Target, a DUF1798 domain-containing protein from Peribacillus deserti: MENRRNRLIQSTEELLELTDQIETIFNQVKEDKQERDFFEEVRPFAEAAKTLTDQWMELALEYVREENPKHIYKEQIEQAGELISTCSVQAFFPSTSLKRFKNQLQSIRYTLQAILLHIKDR

Starting binder, a nanobody numbered sequentially along its chain: QVQLVESGGGLVQAEGSLRLSCLVSGDAFGYIFMGWYRQAPGKQREFVARINLFGKIRYADSVRGRFTISKDNSKKTLYLQMGSLQPEDTAVYYCRLIADGDYWGQGTQVTVSS

In silico complex, binder last:
Amino acid sequence: MENRRNRLIQSTEELLELTDQIETIFNQVKEDKQERDFFEEVRPFAEAAKTLTDQWMELALEYVREENPKHIYKEQIEQAGELISTCSVQAFFPSTSLKRFKNQLQSIRYTLQAILLHIKDR
Amino acid sequence: QVQLVESGGGLVQAEGSLRLSCLVSGDAFGYIFMGWYRQAPGKQREFVARINLFGKIRYADSVRGRFTISKDNSKKTLYLQMGSLQPEDTAVYYCRLIADGDYWGQGTQVTVSS
């Protein structure tokens, strides 16, 4: 349905914005090397990220099931959701590996951009 | 408890301007973004504009160059300055906050007459 595709586009773009925000947090934390308060900053941010990710996951999994898009699989959707949850916490710790974290963000962005490409190319 | 209250809607002639306000009461944590969405009769709610924790702003293509989102943290208020209004901008406009929850206001009606 056109309405479901539009909601998925909007939700996917919101997750791309979230991913950029996670990277910005990571860069700031790496620069100042100060751990953030878990209960006042980390946990609430992770919960907010989960809210957006769950909304997206529902729409994206429905899209895959009902429209069977070429080269987009359920496992990629689920992995992106798990990585967003992981990164939303890891970004707040100065000890988080730079290389590993950047690779995780790249994997998230790849999946999100692939979805946008397939929906909009219709 | 977090509440979002929109105001500033009304009737305006085409090419006119209007400023919407969204007052945030209560404490929300884990702020990701605030934004404006709109819903015309019989249509699905659509994105208009958002501003994230770091001040990065995004607009829907249909409003870019005509609308300006901003926020005043001291007043806990989000704004949408709407210029060059057209009949197609007629909708109920909703304020949204994504934080430790997904919060929505009650909406404010904007009607643009030709």
């Amino acid at each position: 349905m056109e309405n479901r595709r539009n909601r998925l586009i909007q939700s996917t773009e919101e997750l791309l914005e979230l991913t950029d925000q996670i990277e910005t947090i990571f860069n700031q934390v790496k620069e100042d090397k100060q751990e953030r308060d878990f209960f006042e900053e980390v946990r609430p941010f992770a919960e907010a990220a989960k809210t957006l990710t769950d909304q997206w996951m529902e729409l994206a999994l429905e899209y895959v099931r009902e429209e069977n898009p070429k080269h987009i699989y359920k496992e990629q959707i689920e992995q992106a959701g798990e990585l967003i949850s992981t990164c939303s916490v890891q970004a707040f710790f100065p000890s988080t590996s730079l290389k590993r974290f950047k690779n995780q963000l790249q994997s998230i962005r790849y999946t999100l951009q692939a979805i946008l490409l397939h929906i909009k190319d219709r | 408890q977090v509440q979002l209250v929109e105001s500033g809607g009304g009737l305006v002639q085409a090419e006119g301007s209007l400023r919407l306000s969204c007052l945030v009461s209560g404490d929300a944590f884990g702020y990701i973004f605030m934004g404006w969405y709109r819903q015309a009769p019989g249509k699905q709610r659509e994105f208009v504009a958002r501003i994230n924790l770091f001040g990065k702003i995004r607009y829907a293509d249909s409003v870019r160059g005509r609308f300006t989102i901003s926020k005043d943290n001291s007043k806990k208020t989000l704004y949408l300055q709407m210029g060059s209004l057209q009949p197609e901008d007629t909708a109920v406009y909703y304020c949204r906050l994504i934080a430790d929850g997904d919060y929505w206001g009650q909406g404010t009606q904007v009607t643009v007459s030709s």

The site lay on the target's helices. It comprised a largely hydrophobic patch (Leu18, Pro44, Phe45, Ala48 and Leu52), a run of acidic residues (Glu13, Glu14 and Glu17), and other polar side chains including Gln21, Glu47, Thr51 and Gln55. The starting binder covered the patch with Phe29 and Ile32 of CDR1 and Ile98 of CDR3, while its Arg58 and Arg96 formed salt bridges to target Glu17 and Glu14, respectively. Nothing was measured in the laboratory, and all structures and outcomes were computed. Each trial introduced mutations into the best design up to that point, termed the parent sequence.

In trial 1, with Asp102Thr, predicted binding came out weaker than for the parent sequence. Asp102, in CDR3, had hydrogen-bonded to target Gln55, whereas the variant could not be placed reliably on the target. Threonine, branched close to the backbone, may have been a poor substitute in shape.

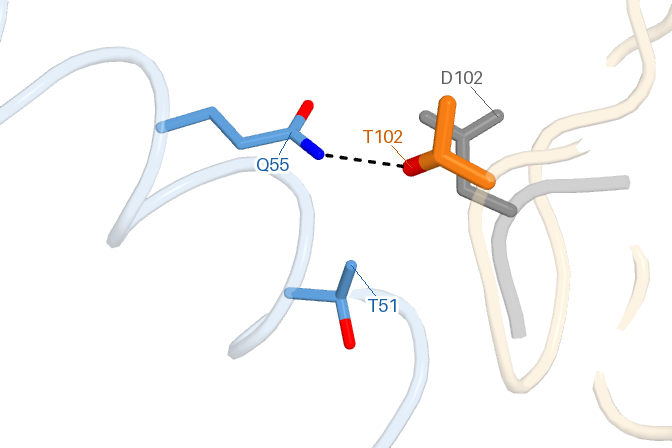
Asp102Thr near target Thr51 and Gln55, with the old side chain in gray, the new one in orange and target residues in blue. Dashes in these pictures mark polar contacts in a single prediction; the text counts only contacts that most of the models share.

In trial 2, Asp102Asn left predicted target engagement comparable to that of the parent sequence, which was retained. Asn102 only grazed target Thr51 and Gln55. Binder Arg96 also lost its hydrogen bond to Gln55, while framework Gln44 gained one to target Asn3. Since asparagine resembles aspartate without the charge, shape probably mattered more than charge here.

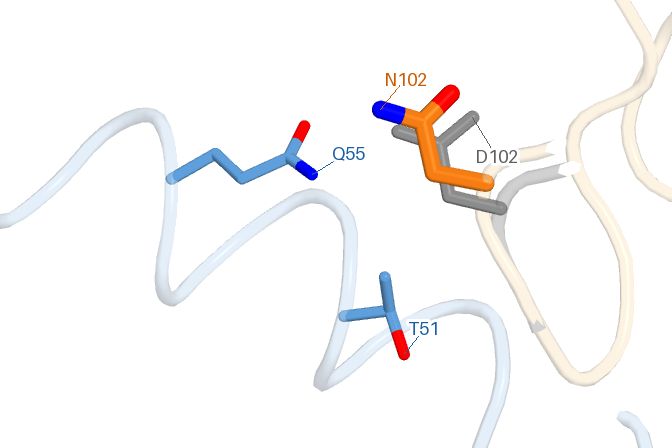
Asp102Asn beside target Thr51 and Gln55.

In trial 3, Lys56Arg + Asp102Tyr appeared unfavorable to predicted binding. The mutations replaced a CDR2 lysine that had formed a salt bridge with target Asp20 and the aspartate bonded to target Gln55. No dependable pose emerged. Arginine conserved the charge, making the bulky tyrosine the likelier cause, although the two were not separated.

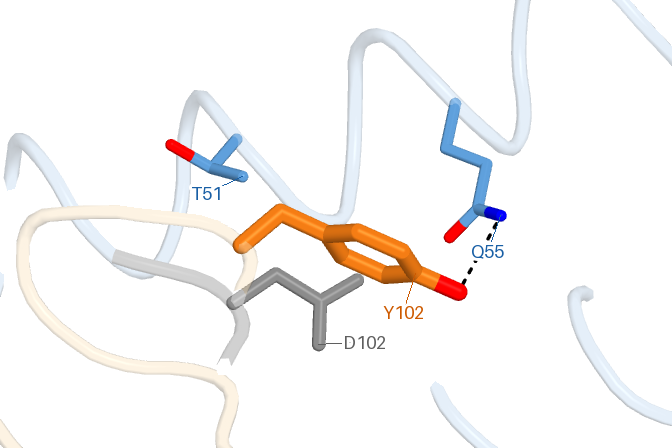
Asp102Tyr with target Thr51 and Gln55.

In trial 4, Ile32Lys + Ile98Phe greatly weakened the modelled interaction. Ile32 had rested against target Leu18, Phe45, Ala48 and Leu52, and Ile98 against Leu52. The variant's placement was uncertain. Burying a charge in this nonpolar patch would be costly, and the larger ring at position 98 may have added crowding.

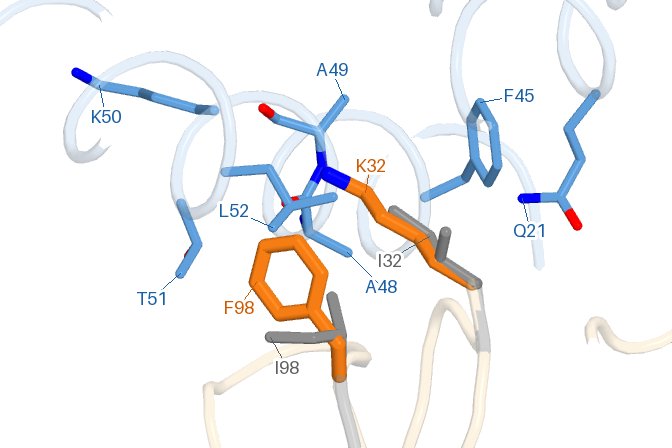
Ile32Lys + Ile98Phe, laid onto the earlier design's pose, with target residues including Phe45, Ala48 and Leu52.

In trial 5, with Phe29Pro + Ile32Met, binding was predicted to be stronger, and the variant became the parent sequence. Pro29 retained only slight contact with target Pro44, against which Phe29 had packed. Met32 kept target Leu18, Phe45 and Ala48 and reached Ala49, giving up Leu52 and a backbone hydrogen bond to Gln21. Flexible methionine may have fitted the patch better, or proline may have stiffened CDR1.

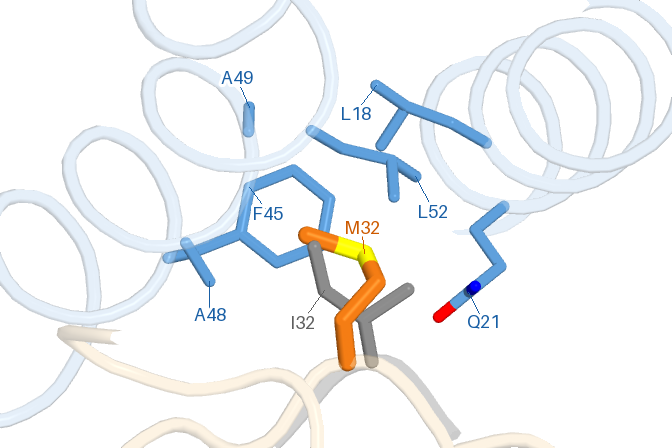
Ile32Met among target Leu18, Gln21, Phe45, Ala48, Ala49 and Leu52.

In trial 6, the computed effect of Met32Phe + Ala99Val was reduced target engagement. Phe32 made no persistent contact with the patch that methionine had occupied. In CDR3, Val99 formed a backbone hydrogen bond to target Thr51, which Ala99 had only brushed, and binder Ile98 also met Thr51. These gains apparently did not offset the lost CDR1 packing.

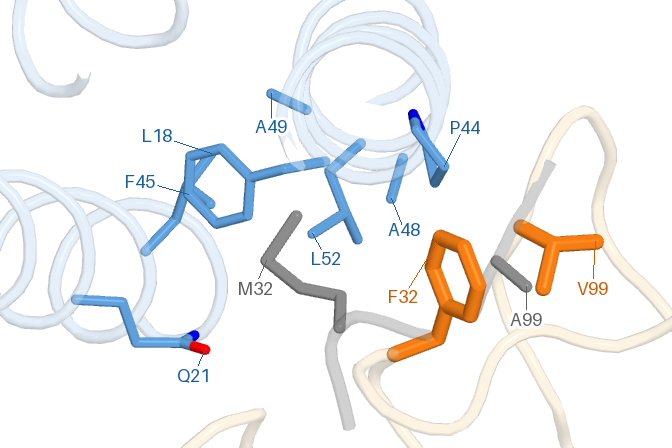
Met32Phe + Ala99Val with target residues including Leu18, Phe45, Ala48 and Ala49.

In trial 7, Met32Tyr + Phe33Pro + Gly101Glu seemed highly unfavorable to predicted binding. In the parent sequence, Met32 had filled the patch, Phe33 had lain against target Glu14 and Leu52, and Gly101 had skimmed target Thr51. With no trustworthy pose, the loss could not be assigned, although proline might have distorted the backbone at the end of CDR1.

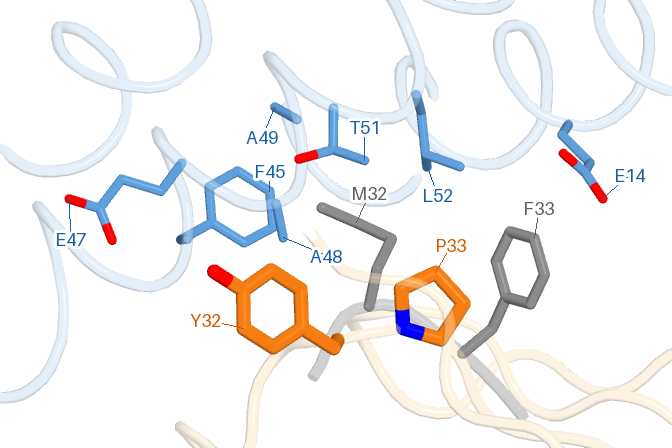
Met32Tyr + Phe33Pro with target residues including Glu14, Phe45 and Leu52.

In trial 8, Asp100Ser strengthened the predicted interaction and was carried forward. This CDR3 position kept its backbone hydrogen bond to target Thr51, while binder Phe33 lost contact with target Leu52, so the contacts did not explain the gain. A smaller, uncharged side chain may have sat more comfortably near the acidic target Glu47.

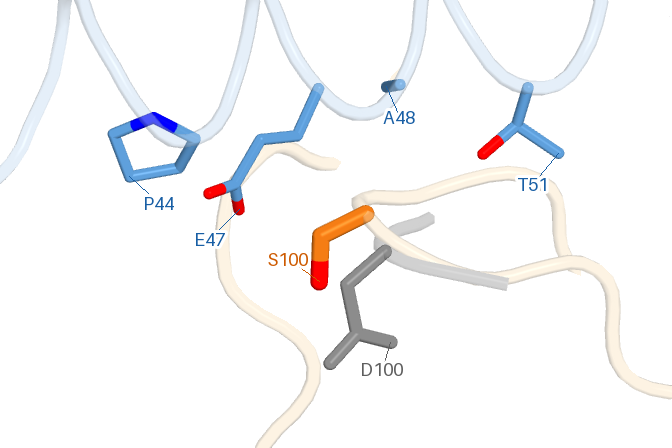
Asp100Ser near target Pro44, Glu47, Ala48 and Thr51.

In trial 9, with Phe33Ile + Ile57Thr + Arg58Lys, modelled binding came out weaker. Ile33 made only glancing contacts where Phe33 had packed against target Glu14, and Lys58 did not keep arginine's salt bridge to target Glu17. Position 57, in CDR2, had no stable contact either way. New packing of framework Phe47 against target Gln10 apparently did not compensate.

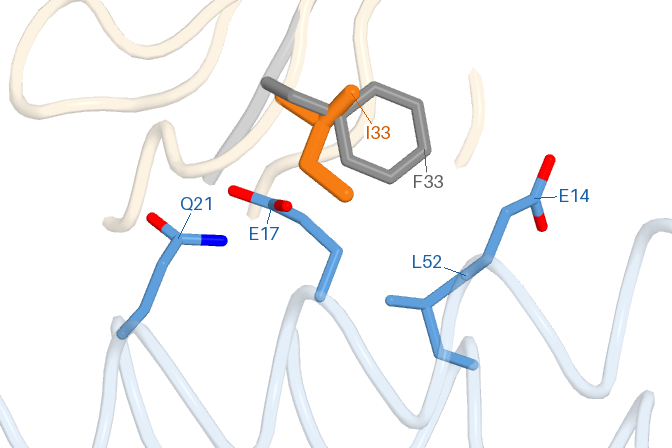
Phe33Ile with target Glu14, Glu17, Gln21 and Leu52.

In trial 10, Arg58Lys + Gly101Glu lowered predicted target engagement. Neither new side chain held a lasting contact, so the salt bridge to target Glu17 and the light touch on Thr51 disappeared, although binder Phe33 regained target Leu52. In this pose, the shorter lysine may have reached Glu17 less readily than arginine.

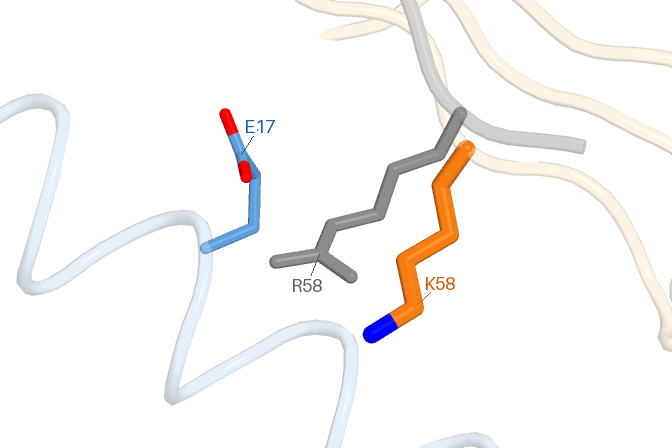
Arg58Lys and target Glu17.

In trial 11, Phe33Ile + Arg58Lys appeared strongly detrimental to predicted binding. Ile33 left target Glu14 and scarcely reached Leu52, and Lys58 lay against target Glu17 without a salt bridge. Binder Met32 lost target Leu18 and Ala49, and binder Asn52 lost its hydrogen bond to Glu17. This loosening seemingly outweighed a new salt bridge from binder Arg50 to Glu14 and added CDR3 contacts with target Thr51.

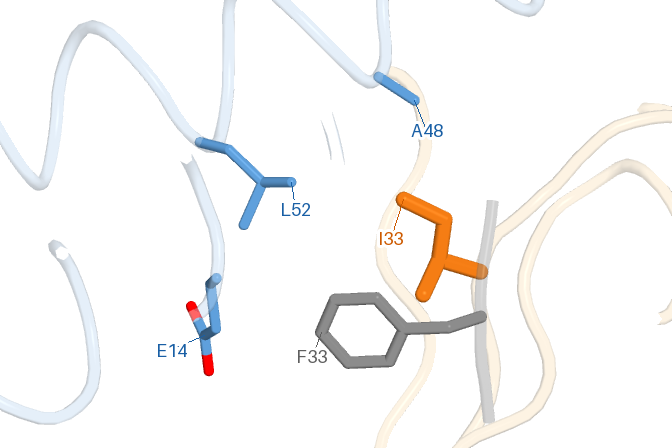
Phe33Ile with target Glu14, Ala48 and Leu52.

In trial 12, Phe33Ile + Ile57Thr weakened the computed interaction. Ile33 packed against target Glu17 in place of Glu14, and position 57 again made no consistent contact. Because binder Arg58 was preserved, the losses in trials 9 and 11 were probably not due to lysine alone.

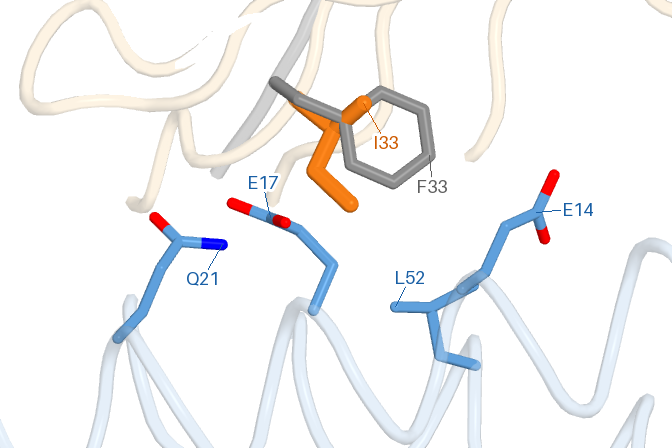
Phe33Ile near target Glu14, Glu17, Gln21 and Leu52.

In trial 13, with Met32Tyr + Ile98Val, predicted binding came out stronger, and both mutations entered the parent sequence. Tyr32 covered target Leu18, Phe45 and Leu52 as methionine had in the parent sequence, exchanging Ala48 and Ala49 for Gln21. Val98 kept Leu52 and added target Thr51. Binder Phe33 regained Leu52, Ala99 bonded to Thr51 through its backbone, and Asn52 moved its hydrogen bond from target Glu17 to Gln21. The smaller valine may have made room for the ring, and tyrosine's hydroxyl may have suited the patch's polar edge better than Phe32 had.

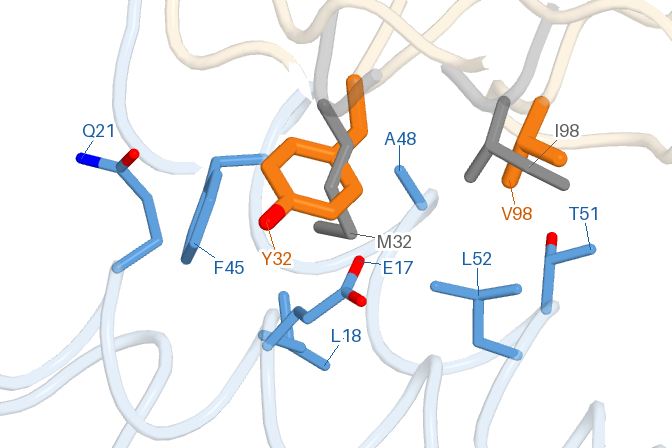
Met32Tyr + Ile98Val with target residues including Leu18, Gln21, Phe45, Thr51 and Leu52.

In trial 14, the effect of Phe33Ile alone was a large reduction in predicted target engagement. Phe33 had packed against target Leu52, which Ile33 hardly reached, and the only gain was contact between binder Asn52 and target Gln21. In this pose, the ring's greater reach seemed necessary to cover Leu52.

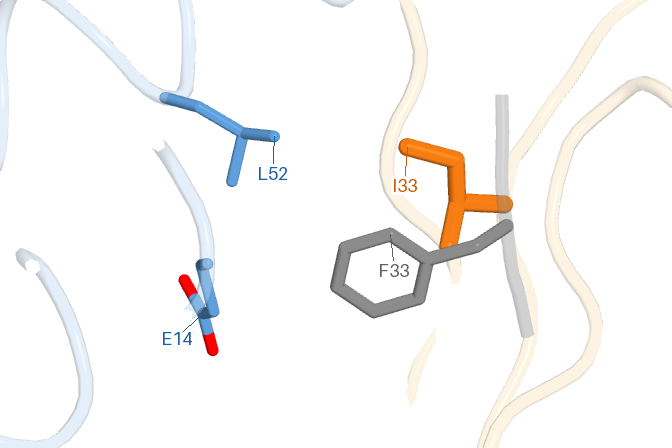
Phe33Ile beside target Glu14 and Leu52.

In trial 15, Phe33Ile + Arg58Lys + Gly101Glu seemed unfavorable to modelled binding. Ile33 again made only marginal contact with target Leu52, although Lys58 preserved the salt bridge to target Glu17 and Glu101, like glycine, merely brushed Thr51. CDR1 rearranged: Tyr32 left target Leu18, Gln21 and Phe45, while its neighbor Tyr31 settled on target Pro44, Phe45 and Ala48. This may have replaced the lost packing only in part.

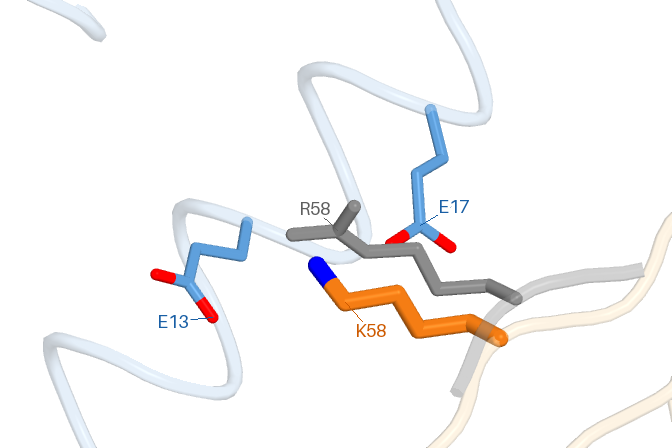
Arg58Lys near target Glu13 and Glu17.

In trial 16, Tyr32Val + Asp102Ser weakened the predicted interaction. Of tyrosine's packing partners, Val32 kept only target Leu18, though it formed a backbone hydrogen bond to Gln21. Ser102 lost the hydrogen bond to target Gln55, and binder Arg58 lost its salt bridge to target Glu17. Both new side chains were probably too short, and gains such as a salt bridge from binder Lys56 to target Asp20 did not make up the difference.

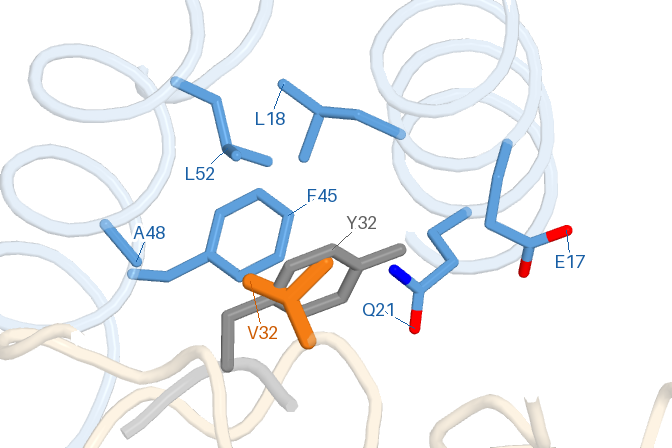
Tyr32Val with target residues including Leu18, Gln21, Phe45 and Leu52.

In trial 17, with Ser100Thr, predicted binding came out much weaker. Thr100 kept the backbone hydrogen bond to target Thr51 and hydrogen-bonded to Glu47, against which serine had packed, while framework Gln44 lost contact with target Asn6. These changes did not account for so large a loss. The added methyl group may have strained the CDR3 loop.

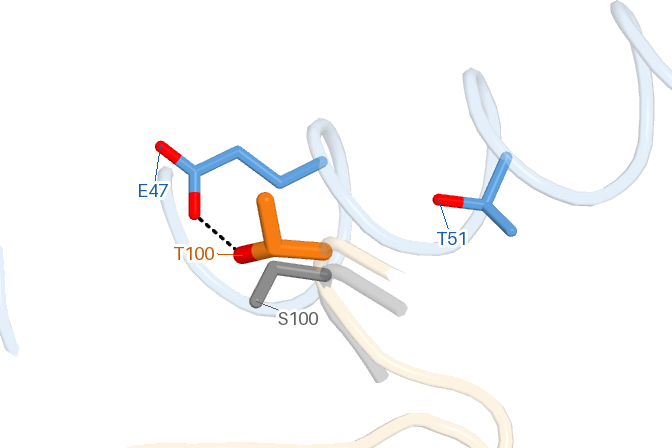
Ser100Thr beside target Glu47 and Thr51.

In trial 18, Phe33Ile + Leu53Asn + Arg58Lys improved predicted target engagement, and the variant was adopted. The binder shifted on the target. Ile33 packed against target Glu14 as well as Leu52, and Lys58 formed a salt bridge with target Glu13 in place of Glu17. Binder Tyr31 took over target Leu18, Gln21 and Phe45 from Tyr32, and Pro29 packed against target Pro44. Position 53, in CDR2, had no sustained contact before or after. Asn53 may have indirectly enabled a pose that suited the other two mutations, but it was never tested alone.

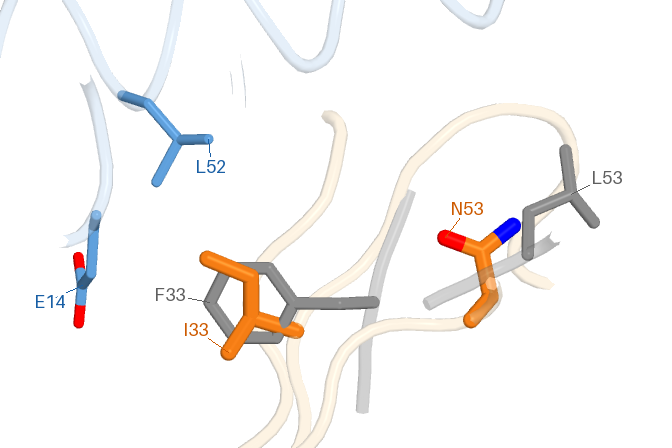
Phe33Ile + Leu53Asn with target Glu14 and Leu52.

The trial 18 variant was the best design overall, with a confidently modelled interface and far better predicted binding than the starting binder. It carried Phe29Pro + Ile32Tyr + Phe33Ile + Leu53Asn + Arg58Lys + Ile98Val + Asp100Ser.

Final sequence: QVQLVESGGGLVQAEGSLRLSCLVSGDAPGYYIMGWYRQAPGKQREFVARINNFGKIKYADSVRGRFTISKDNSKKTLYLQMGSLQPEDTAVYYCRLVASGDYWGQGTQVTVSS

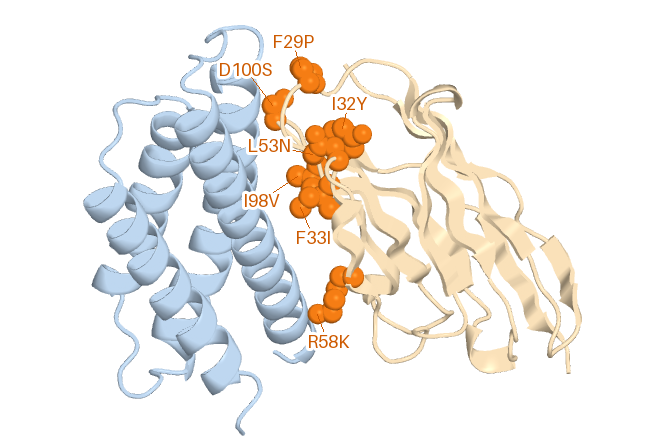
The whole final complex, with the target in pale blue, the binder in pale orange and side chains that differ from the start as orange spheres.

Overall, the predictions favored a large hydrophobic or aromatic CDR1 side chain over target Leu18, Phe45 and Leu52. Methionine or tyrosine at position 32 served this role, as did Tyr31 in the final pose, supported by Ile33 and Val98 on Leu52 and Pro29 on target Pro44. The target's acidic run was best met by basic residues: binder Arg50 paired with Glu13 and Glu17, Lys58 with Glu13, and Arg96 with Glu14. In CDR3, the predictions favored backbone hydrogen bonds from Ala99 and Ser100 to target Thr51, a small unbranched side chain at position 100, and aspartate or asparagine at position 102 near target Gln55.

They disfavored threonine at position 100 or 102 and aspartate at 100. Variants carrying lysine, phenylalanine or valine at 32, proline at 33, or glutamate at 101 also fared worse, although always alongside other mutations. Ile33 and Lys58 were favored only together with Asn53 in the shifted pose; otherwise the predictions preferred phenylalanine on target Leu52 and arginine on target Glu17.